Fitting a helical minibinder to a phosphoribosyltransferase domain

An oily protein surface with polar edges poses a problem of both shape and solvation. A binder has to cover the hydrocarbon closely, yet any charge or hydroxyl it buries along the way gives up water and needs a partner in return. The site here, on a bacterial phosphoribosyltransferase domain-containing protein, was such a surface, made of helices, nearby strands and a loop at the end of the chain. Every structure and outcome below came from computation, and no binding was measured.

Target sequence: MAKTFDEVMERFRSIAFEDEFDMIVAIANGGIVPAGIINQRLQKEIHLLKINLRDEYQHPKYDQPKLLAPIDFDFRDKRILLVDDRIKTGSTIKLAKELMQEARMIKTFAVNGNADYALFDEACFKFPWIV

Starting binder, 81 residues: MKSEEEMTEEEKEEYREEREEPIKFMEYVIEYAKEQGNDLVEEFEGLLKRFKKLVKVLDIKALRKTWKAFVSLMIKLFKKR

A model of the two together, with the target as the first chain:
């Protein structure tokens, strides 16, 4: 069952942030839209972290997530909100945290899943921005 | 996923109605771009206008292509402040 835009936006508006951040890092590509929306509130730089578990045909091709391009931003000693649309197993998040170990703090954000900040933690549903 | 040629009229109308959610999202992004004083507003608005036209005629392949263009433009908007 799909969530409507209004349902999802209400959750984006109501979530309380208890941490301060220096930057947002979006897991490409799923994290880009939610990062843009939450940044209406946070007003930080958004950087992309290119990690993918799937091939171009959307199949789970890899046993482990892979960094697909070098990290092109300075994360050392930064307070980071790490954003993805779905967090199920957390393997992508684990790799991201390993790659950015020198960050001062990393907190996770998910539209749906297990994260430090989550709008929903439910069975899979279709996001309103999927065409 | 069915092509538009394989859809019943009821399925086509349901598909059109479901596109209201992406349209609301596109309108949200346009309002954000306006608030930022961003140079890309006109380009975003052109893509939304085209998207709405493609929903009416139900050209799903072109609609997805237009959506990809919108997302690419949105990345430029969001990447730096």
């Amino acid at each position: 069952m799909a969530k409507t835009f209004d349902e999802v936006m209400e959750r984006f508006r109501s979530i309380a942030f208890e941490d301060e951040f220096d930057m947002i890092v979006a897991i490409a590509n799923g994290g880009i839209v939610p990062a843009g929306i939450i940044n209406q509130r946070l007003q930080k730089e958004i950087h992309l972290l290119k990690i993918n578990l799937r091939d171009e045909y959307q199949h789970p091709k890899y046993d482990q997530p892979k960094l697909l391009a070098p990290i092109d931003f300075d994360f050392r000693d930064k307070r980071i909100l790490l954003v993805d649309d779905r967090i199920k197993t957390g393997s992508t998040i684990k790799l991201a945290k390993e790659l950015m170990q020198e960050a001062r703090m990393i907190k996770t954000f998910a539209v749906n899943g297990n994260a430090d900040y989550a709008l929903f933690d439910e069975a899979c549903f279709k996001f309103p921005w999927i065409v | 996923m069915k092509s538009e040629e394989e859809m019943t009229e009821e399925e086509k109308e349901e598909y059109r109605e479901e596109r209201e959610e992406p349209i609301k999202f596109m309108e949200y992004v346009i309002e954000y771009a306006k608030e930022q004083g961003n140079d890309l507003v006109e380009e975003f608005e052109g893509l939304l206008k085209r998207f709405k036209k493609l929903v009416k005629v139900l050209d799903i392949k072109a609609l997805r292509k237009t959506w990809k263009a919108f997302v690419s433009l949105m990345i430029k908007l969001f990447k730096k402040r």

At the start, the binder's first helix laid Glu21, Lys24, Phe25 and Tyr28 around the target's Phe5. Its third helix reached the target's Trp129 and Val131 with Trp67, and Ile32 with Met74 and Ile75. A script chose the edits, and each design was made from the running best and compared with it.

Design 1. R64Q and M74S, both in the binder's third helix, had a negative predicted effect. Arg64 had only grazed the target's Val131, while Met74 had rested on Ile32 and Val33. The edited binder could not be placed with confidence, so there were no new contacts to read. Trading methionine for small, polar serine may have uncovered those two oily residues, but the loss could not be assigned to either edit alone.

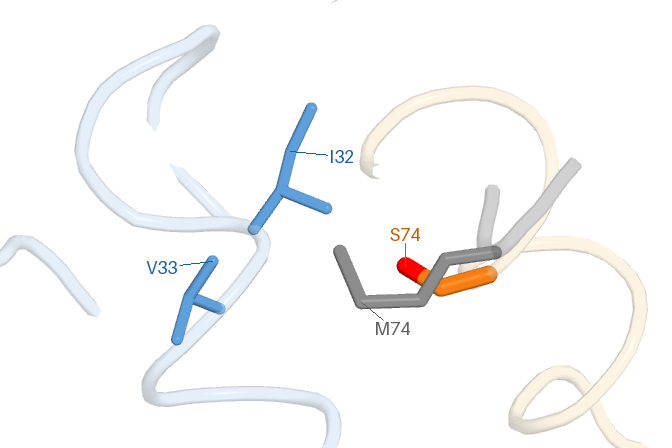
M74S beside the target's Ile32 and Val33, with the old side chain in gray, the new one in orange and target residues in blue. In every panel, a dashed line is a polar contact in that particular model; the description keeps to bonds found in a majority of the models.

Design 2. R64K by itself was neutral in the prediction. Lysine settled against the target's Val131, which arginine had merely brushed. Both side chains carry a positive charge on a flexible hydrocarbon stem, which probably made them interchangeable here. The starting design remained the running best.

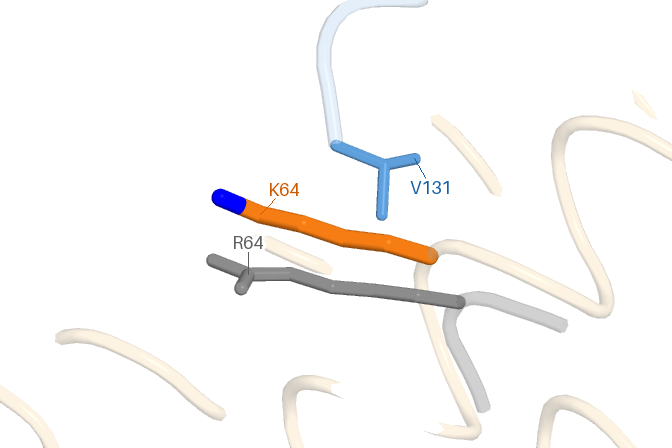
R64K next to the target's Val131.

Design 3. For Y32F, in the binder's first helix, the predicted effect was negligible, and the edit was not kept. The ring lay against the target's Gln40 with or without its hydroxyl, suggesting that the hydroxyl added little.

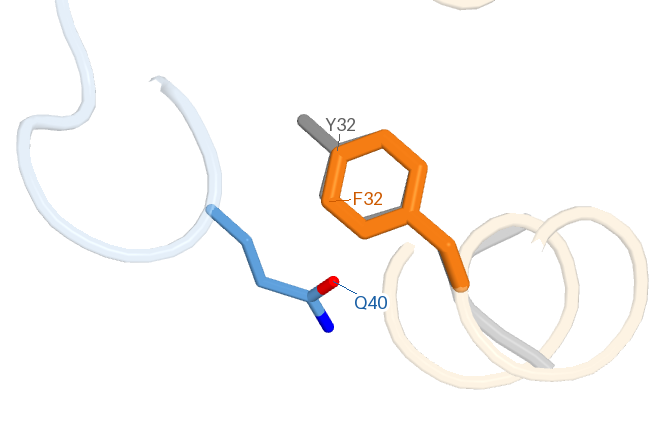
Y32F and the target's Gln40.

Design 4. F25E had a strongly negative predicted effect. The binder's Phe25 had reached from the first helix into a nonpolar cluster formed by the target's Phe5, Val33, Ile37 and Trp129. With glutamate there, no reliable pose emerged. The likely cost was twofold: a broad ring was gone, and a carboxylate faced residues with no positive charge to compensate for its lost water.

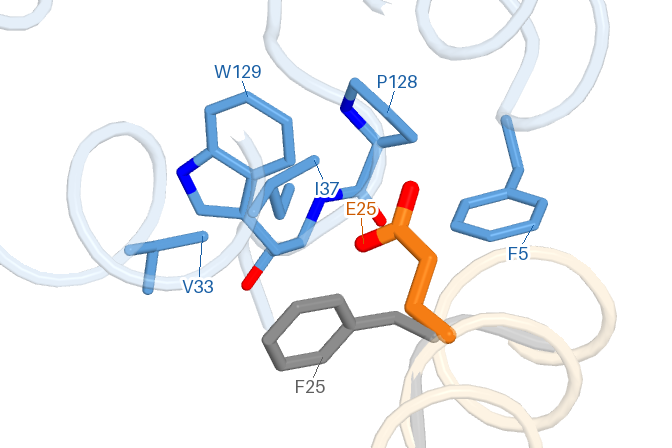
F25E, with the variant laid onto the earlier design's pose, among the target's Phe5, Val33, Ile37, Pro128 and Trp129.

Design 5. Pairing Y32F with R81L, at the binder's last residue, left the prediction essentially unchanged. Phe32 again lay on the target's Gln40. Arg81 had made a hydrogen bond to the target's Gln43, whereas leucine found no lasting partner. A bond from a mobile chain end competes with water, which may explain why it was so easily spared. Neither edit was carried forward.

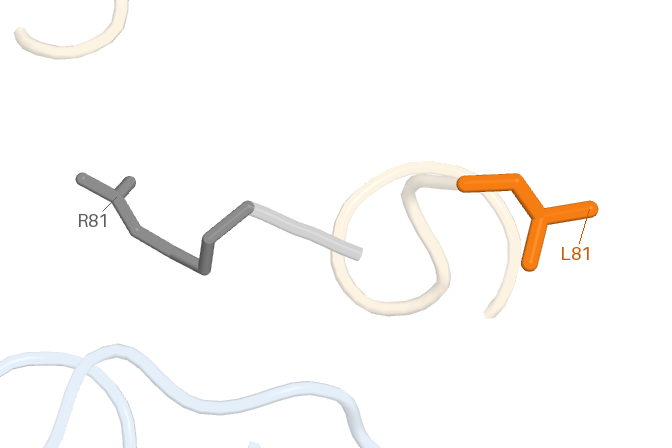
R81L, with the old binder laid onto the new pose and no target residue close enough to be drawn.

Design 6. The predicted effect of K79F, in the loop after the binder's third helix, was positive. Lysine had hardly reached the target's Ile46, but phenylalanine spread across Ala26, Ile46, His47 and Leu48 on the strands. This largely nonpolar patch presumably suited a flat ring better than a flexible, charged chain. Although the binder's Phe25 lost touch with the target's Ile37, this design became the running best.

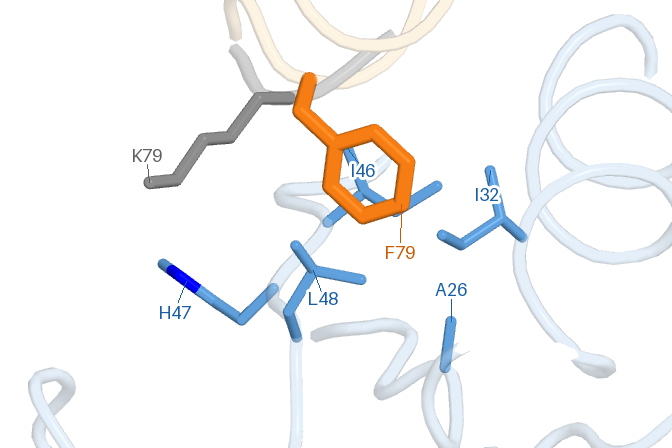
K79F with the target's Ala26, Ile32, Ile46, His47 and Leu48.

Design 7. Next door, F78L came out negative in the prediction and was dropped. Both side chains sat on the target's Gly36, and the binder's Arg64 even gained a hydrogen bond to the backbone of the target's Val131, so the contacts alone did not explain the decline. Glycine has no side chain and leaves a shallow opening on a helix, which leucine may have covered less well than a ring.

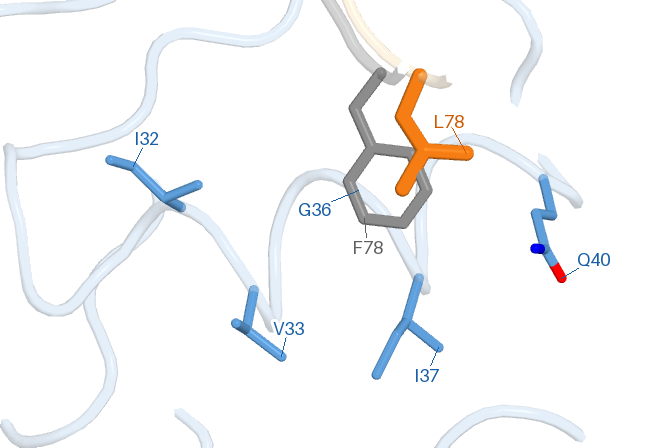
F78L near the target's Ile32, Val33, Gly36, Ile37 and Gln40.

Design 8. F25Y added a single hydroxyl, and its predicted effect was negative. Tyrosine kept the contacts with the target's Phe5, Val33 and Trp129 and recovered the one with Ile37, but its hydroxyl showed no hydrogen bond to the target. Together with the glutamate result, this suggested a pocket that disfavored polar groups, even on a ring of similar shape. Phe25 stayed.

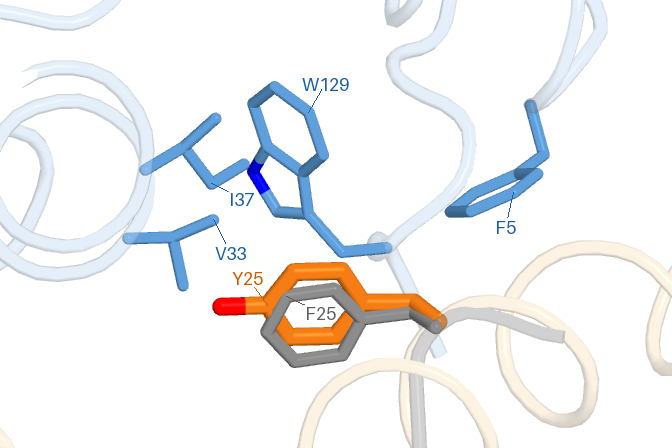
F25Y among the target's Phe5, Val33, Ile37 and Trp129.

Design 9. R64K, now on the binder carrying Phe79, again had a neutral predicted effect. Arginine and lysine both leaned on the target's Val131. Elsewhere, a salt bridge between the binder's Glu18 and the target's Lys126 disappeared without evident cost, hinting that it carried little weight. The running best kept Arg64.

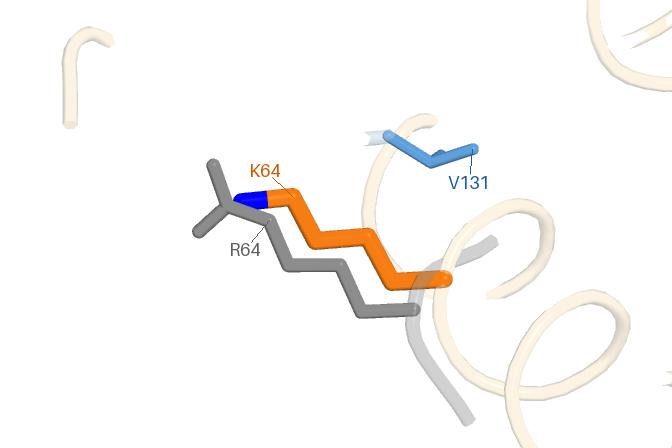
R64K alongside the target's Val131.

Design 10. Two edits in the first helix, K24R and Y28E, were strongly negative in their predicted effect. Lys24 had lain against the target's Phe5 and formed a salt bridge with Asp6. Tyr28 had covered Phe5, Met9, Ile37 and Gln40, and was hydrogen-bonded to the last of these. The new binder had no trustworthy placement. Arginine preserves a positive charge, while glutamate replaces a ring with an acid over mostly oily residues, so Y28E was the likelier cause, though it was never tested alone.

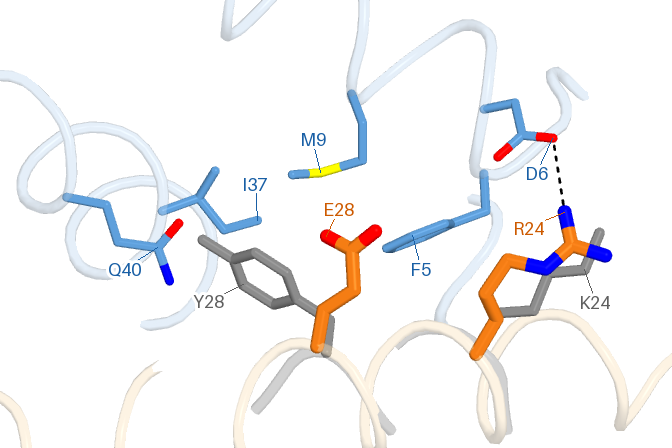
Y28E and K24R with the target's Phe5, Asp6, Met9, Ile37 and Gln40.

Design 11. F51L and F79E together gave a negative predicted effect. In the binder's second helix, Leu51 failed to hold the contact that Phe51 had made with the target's Val131. Glu79 retained only Leu48 from the strand patch that Phe79 had covered. The binder's Phe78 picked up the target's Ile32, and the bridge from its Glu18 to the target's Lys126 was lost. Nonpolar coverage had shrunk at two separate places, and either could have caused the decline. Both phenylalanines were retained.

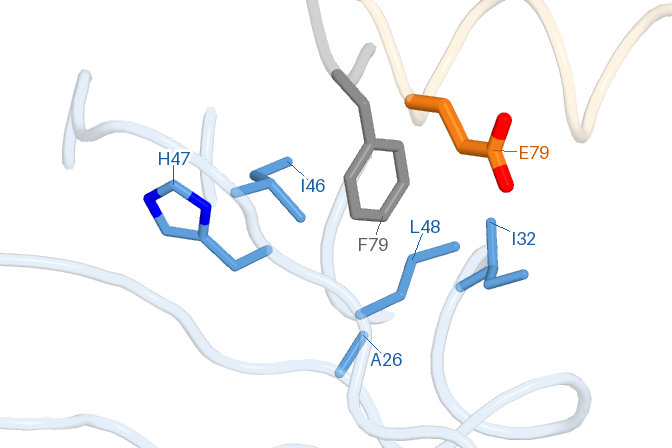
F79E with the target's Ala26, Ile32, Ile46, His47 and Leu48.

Design 12. With F78W and R81Q, the predicted effect was positive, and both edits entered the running best. Tryptophan sat on the target's Gly36 just as phenylalanine had. At the binder's position 81, neither arginine nor glutamine had a steady partner. The contacts therefore offered no explanation, although a broader ring might have covered the glycine more fully. This comparison could not separate the two edits.

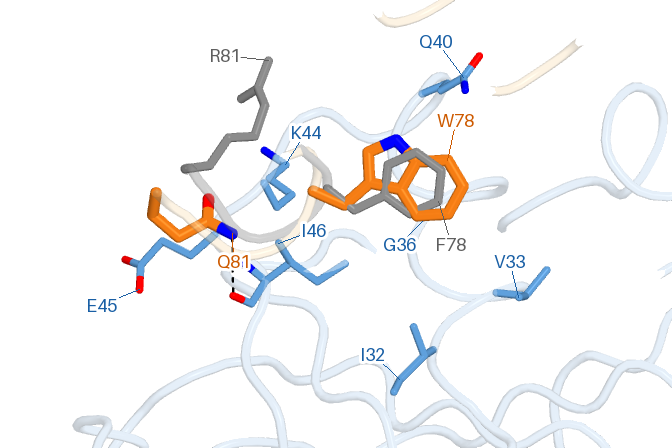
F78W and R81Q with the target's Ile32, Val33, Gly36, Gln40, Lys44, Glu45 and Ile46.

Design 13. M74I made no appreciable difference to the prediction. By now the binder's Met74 only skimmed the target's Ile32 and Val33, and isoleucine skimmed Ile32 alone. One nonpolar side chain apparently served as well as another in so light a contact, and methionine remained.

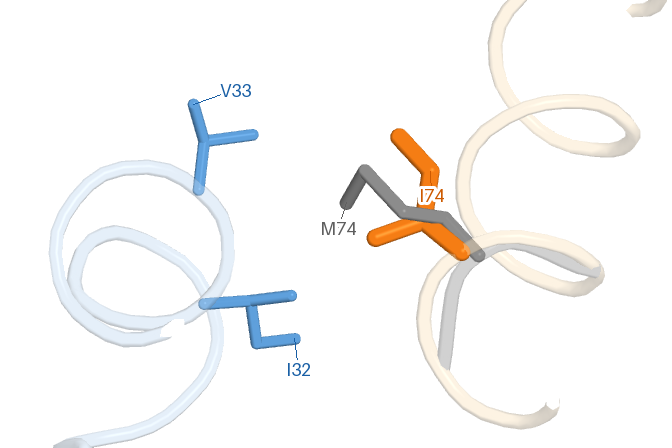
M74I near the target's Ile32 and Val33.

Design 14. W78F restored the earlier ring while keeping Gln81, and the predicted effect was negative. The target's Gly36 remained the partner of either ring. Because only one residue changed, this design showed that tryptophan itself contributed, and it stayed. The order at this position ran from leucine up through phenylalanine to tryptophan, consistent with a preference for a broad, flat face over the glycine.

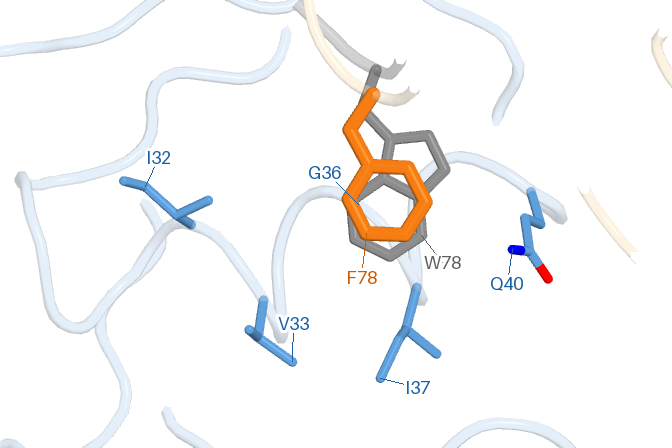
W78F near the target's Ile32, Val33, Gly36, Ile37 and Gln40.

Design 15. A69Q, in the binder's third helix, was predicted to have a neutral effect and was not adopted. Neither residue made lasting contact with the target. Both are comfortable in helices, so the swap probably left the fold undisturbed too.

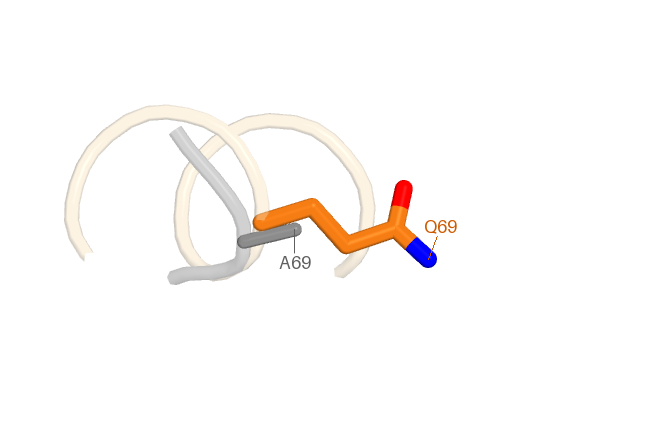
A69Q, with no target residue near enough to be drawn.

Design 16. For P22E, in the binder's first helix, the predicted effect was strongly negative. Proline had rested on the target's Val131. Glutamate kept that contact and added a salt bridge to Lys126, so the contacts did not account for the loss. Proline's rigid ring may have set the local shape of the helix, or an acid may have been costly so close to the target's nonpolar tail. The running best kept Pro22.

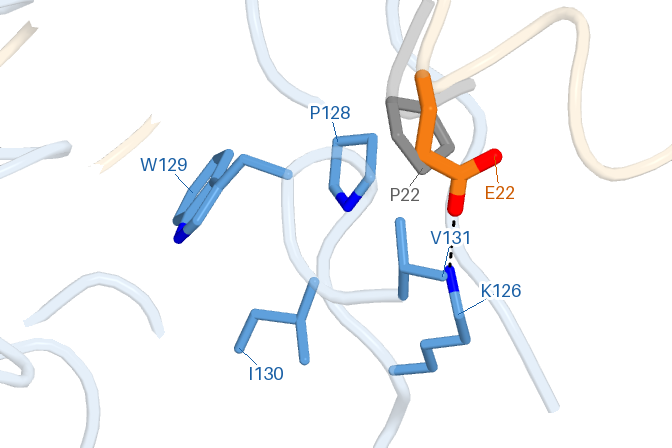
P22E beside the target's Lys126, Pro128, Trp129, Ile130 and Val131.

Design 17. W67Y, in the binder's third helix, had a strongly positive predicted effect and was kept. Tryptophan had pressed against the target's Trp129 and Val131. Tyrosine maintained the Val131 contact and exchanged the packing on Trp129 for a hydrogen bond to that residue's backbone. Loop backbones often have polar groups available, and satisfying one while still covering the valine plausibly explained the gain. Unlike Tyr25, this tyrosine had found a polar partner. The bridge from the binder's Glu18 to the target's Lys126 vanished again.

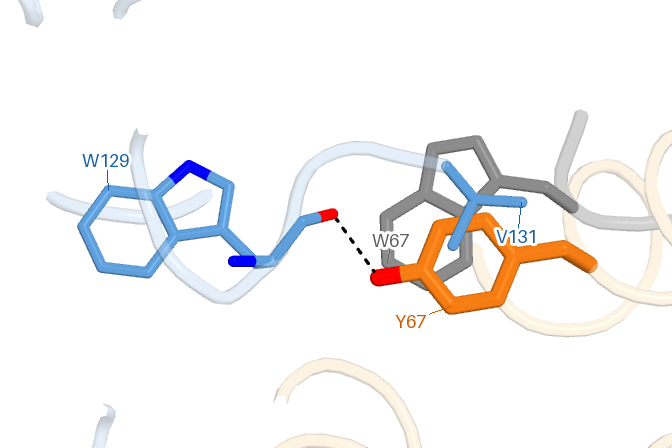
W67Y with the target's Trp129 and Val131.

Design 17 was the overall best, carrying W67Y, F78W, K79F and R81Q. Its predicted binding was far better than that of the start, and its interface was modelled with confidence.

Final binder: MKSEEEMTEEEKEEYREEREEPIKFMEYVIEYAKEQGNDLVEEFEGLLKRFKKLVKVLDIKALRKTYKAFVSLMIKLWFKQ

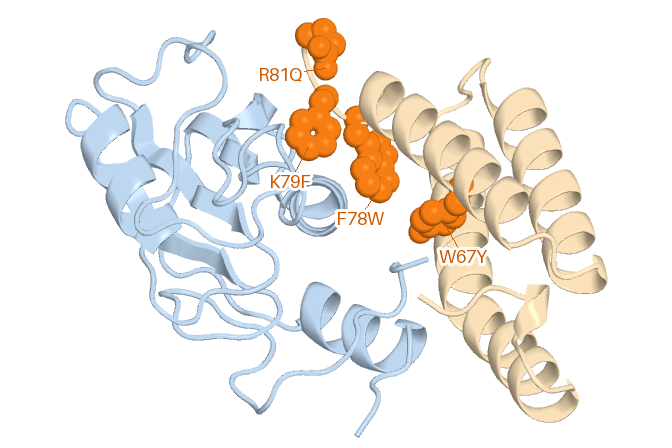
The whole final complex, with the target in pale blue, the binder in pale orange and the side chains that differ from the start as orange spheres.

On the target's helices, the predictions favored aromatic cover: the binder's Phe25 in the pocket of Phe5, Val33 and Trp129, and the broad face of its Trp78 over Gly36. Toward the strands they favored the binder's Phe79, which finally spanned Ala26, Ile32, Ile46, His47 and Leu48. At the target's tail they favored the binder's Tyr67, bonded to the Trp129 backbone, and its Pro22 against Val131. The binder's Lys24, Tyr28 and Phe51 also looked worth preserving, though they were changed only in paired edits. Its positions 32, 64, 69, 74 and 81 tolerated at least one alternative.

The predictions disfavored glutamate at binder positions 22 and 25, and probably at 28 and 79, as well as a hydroxyl at 25 and anything smaller than tryptophan tried at 78. An added salt bridge to the target's Lys126 was no guarantee of improvement. Overall, the models favored well-fitted rings on the oily surface, with polar groups placed where the target could pair with them.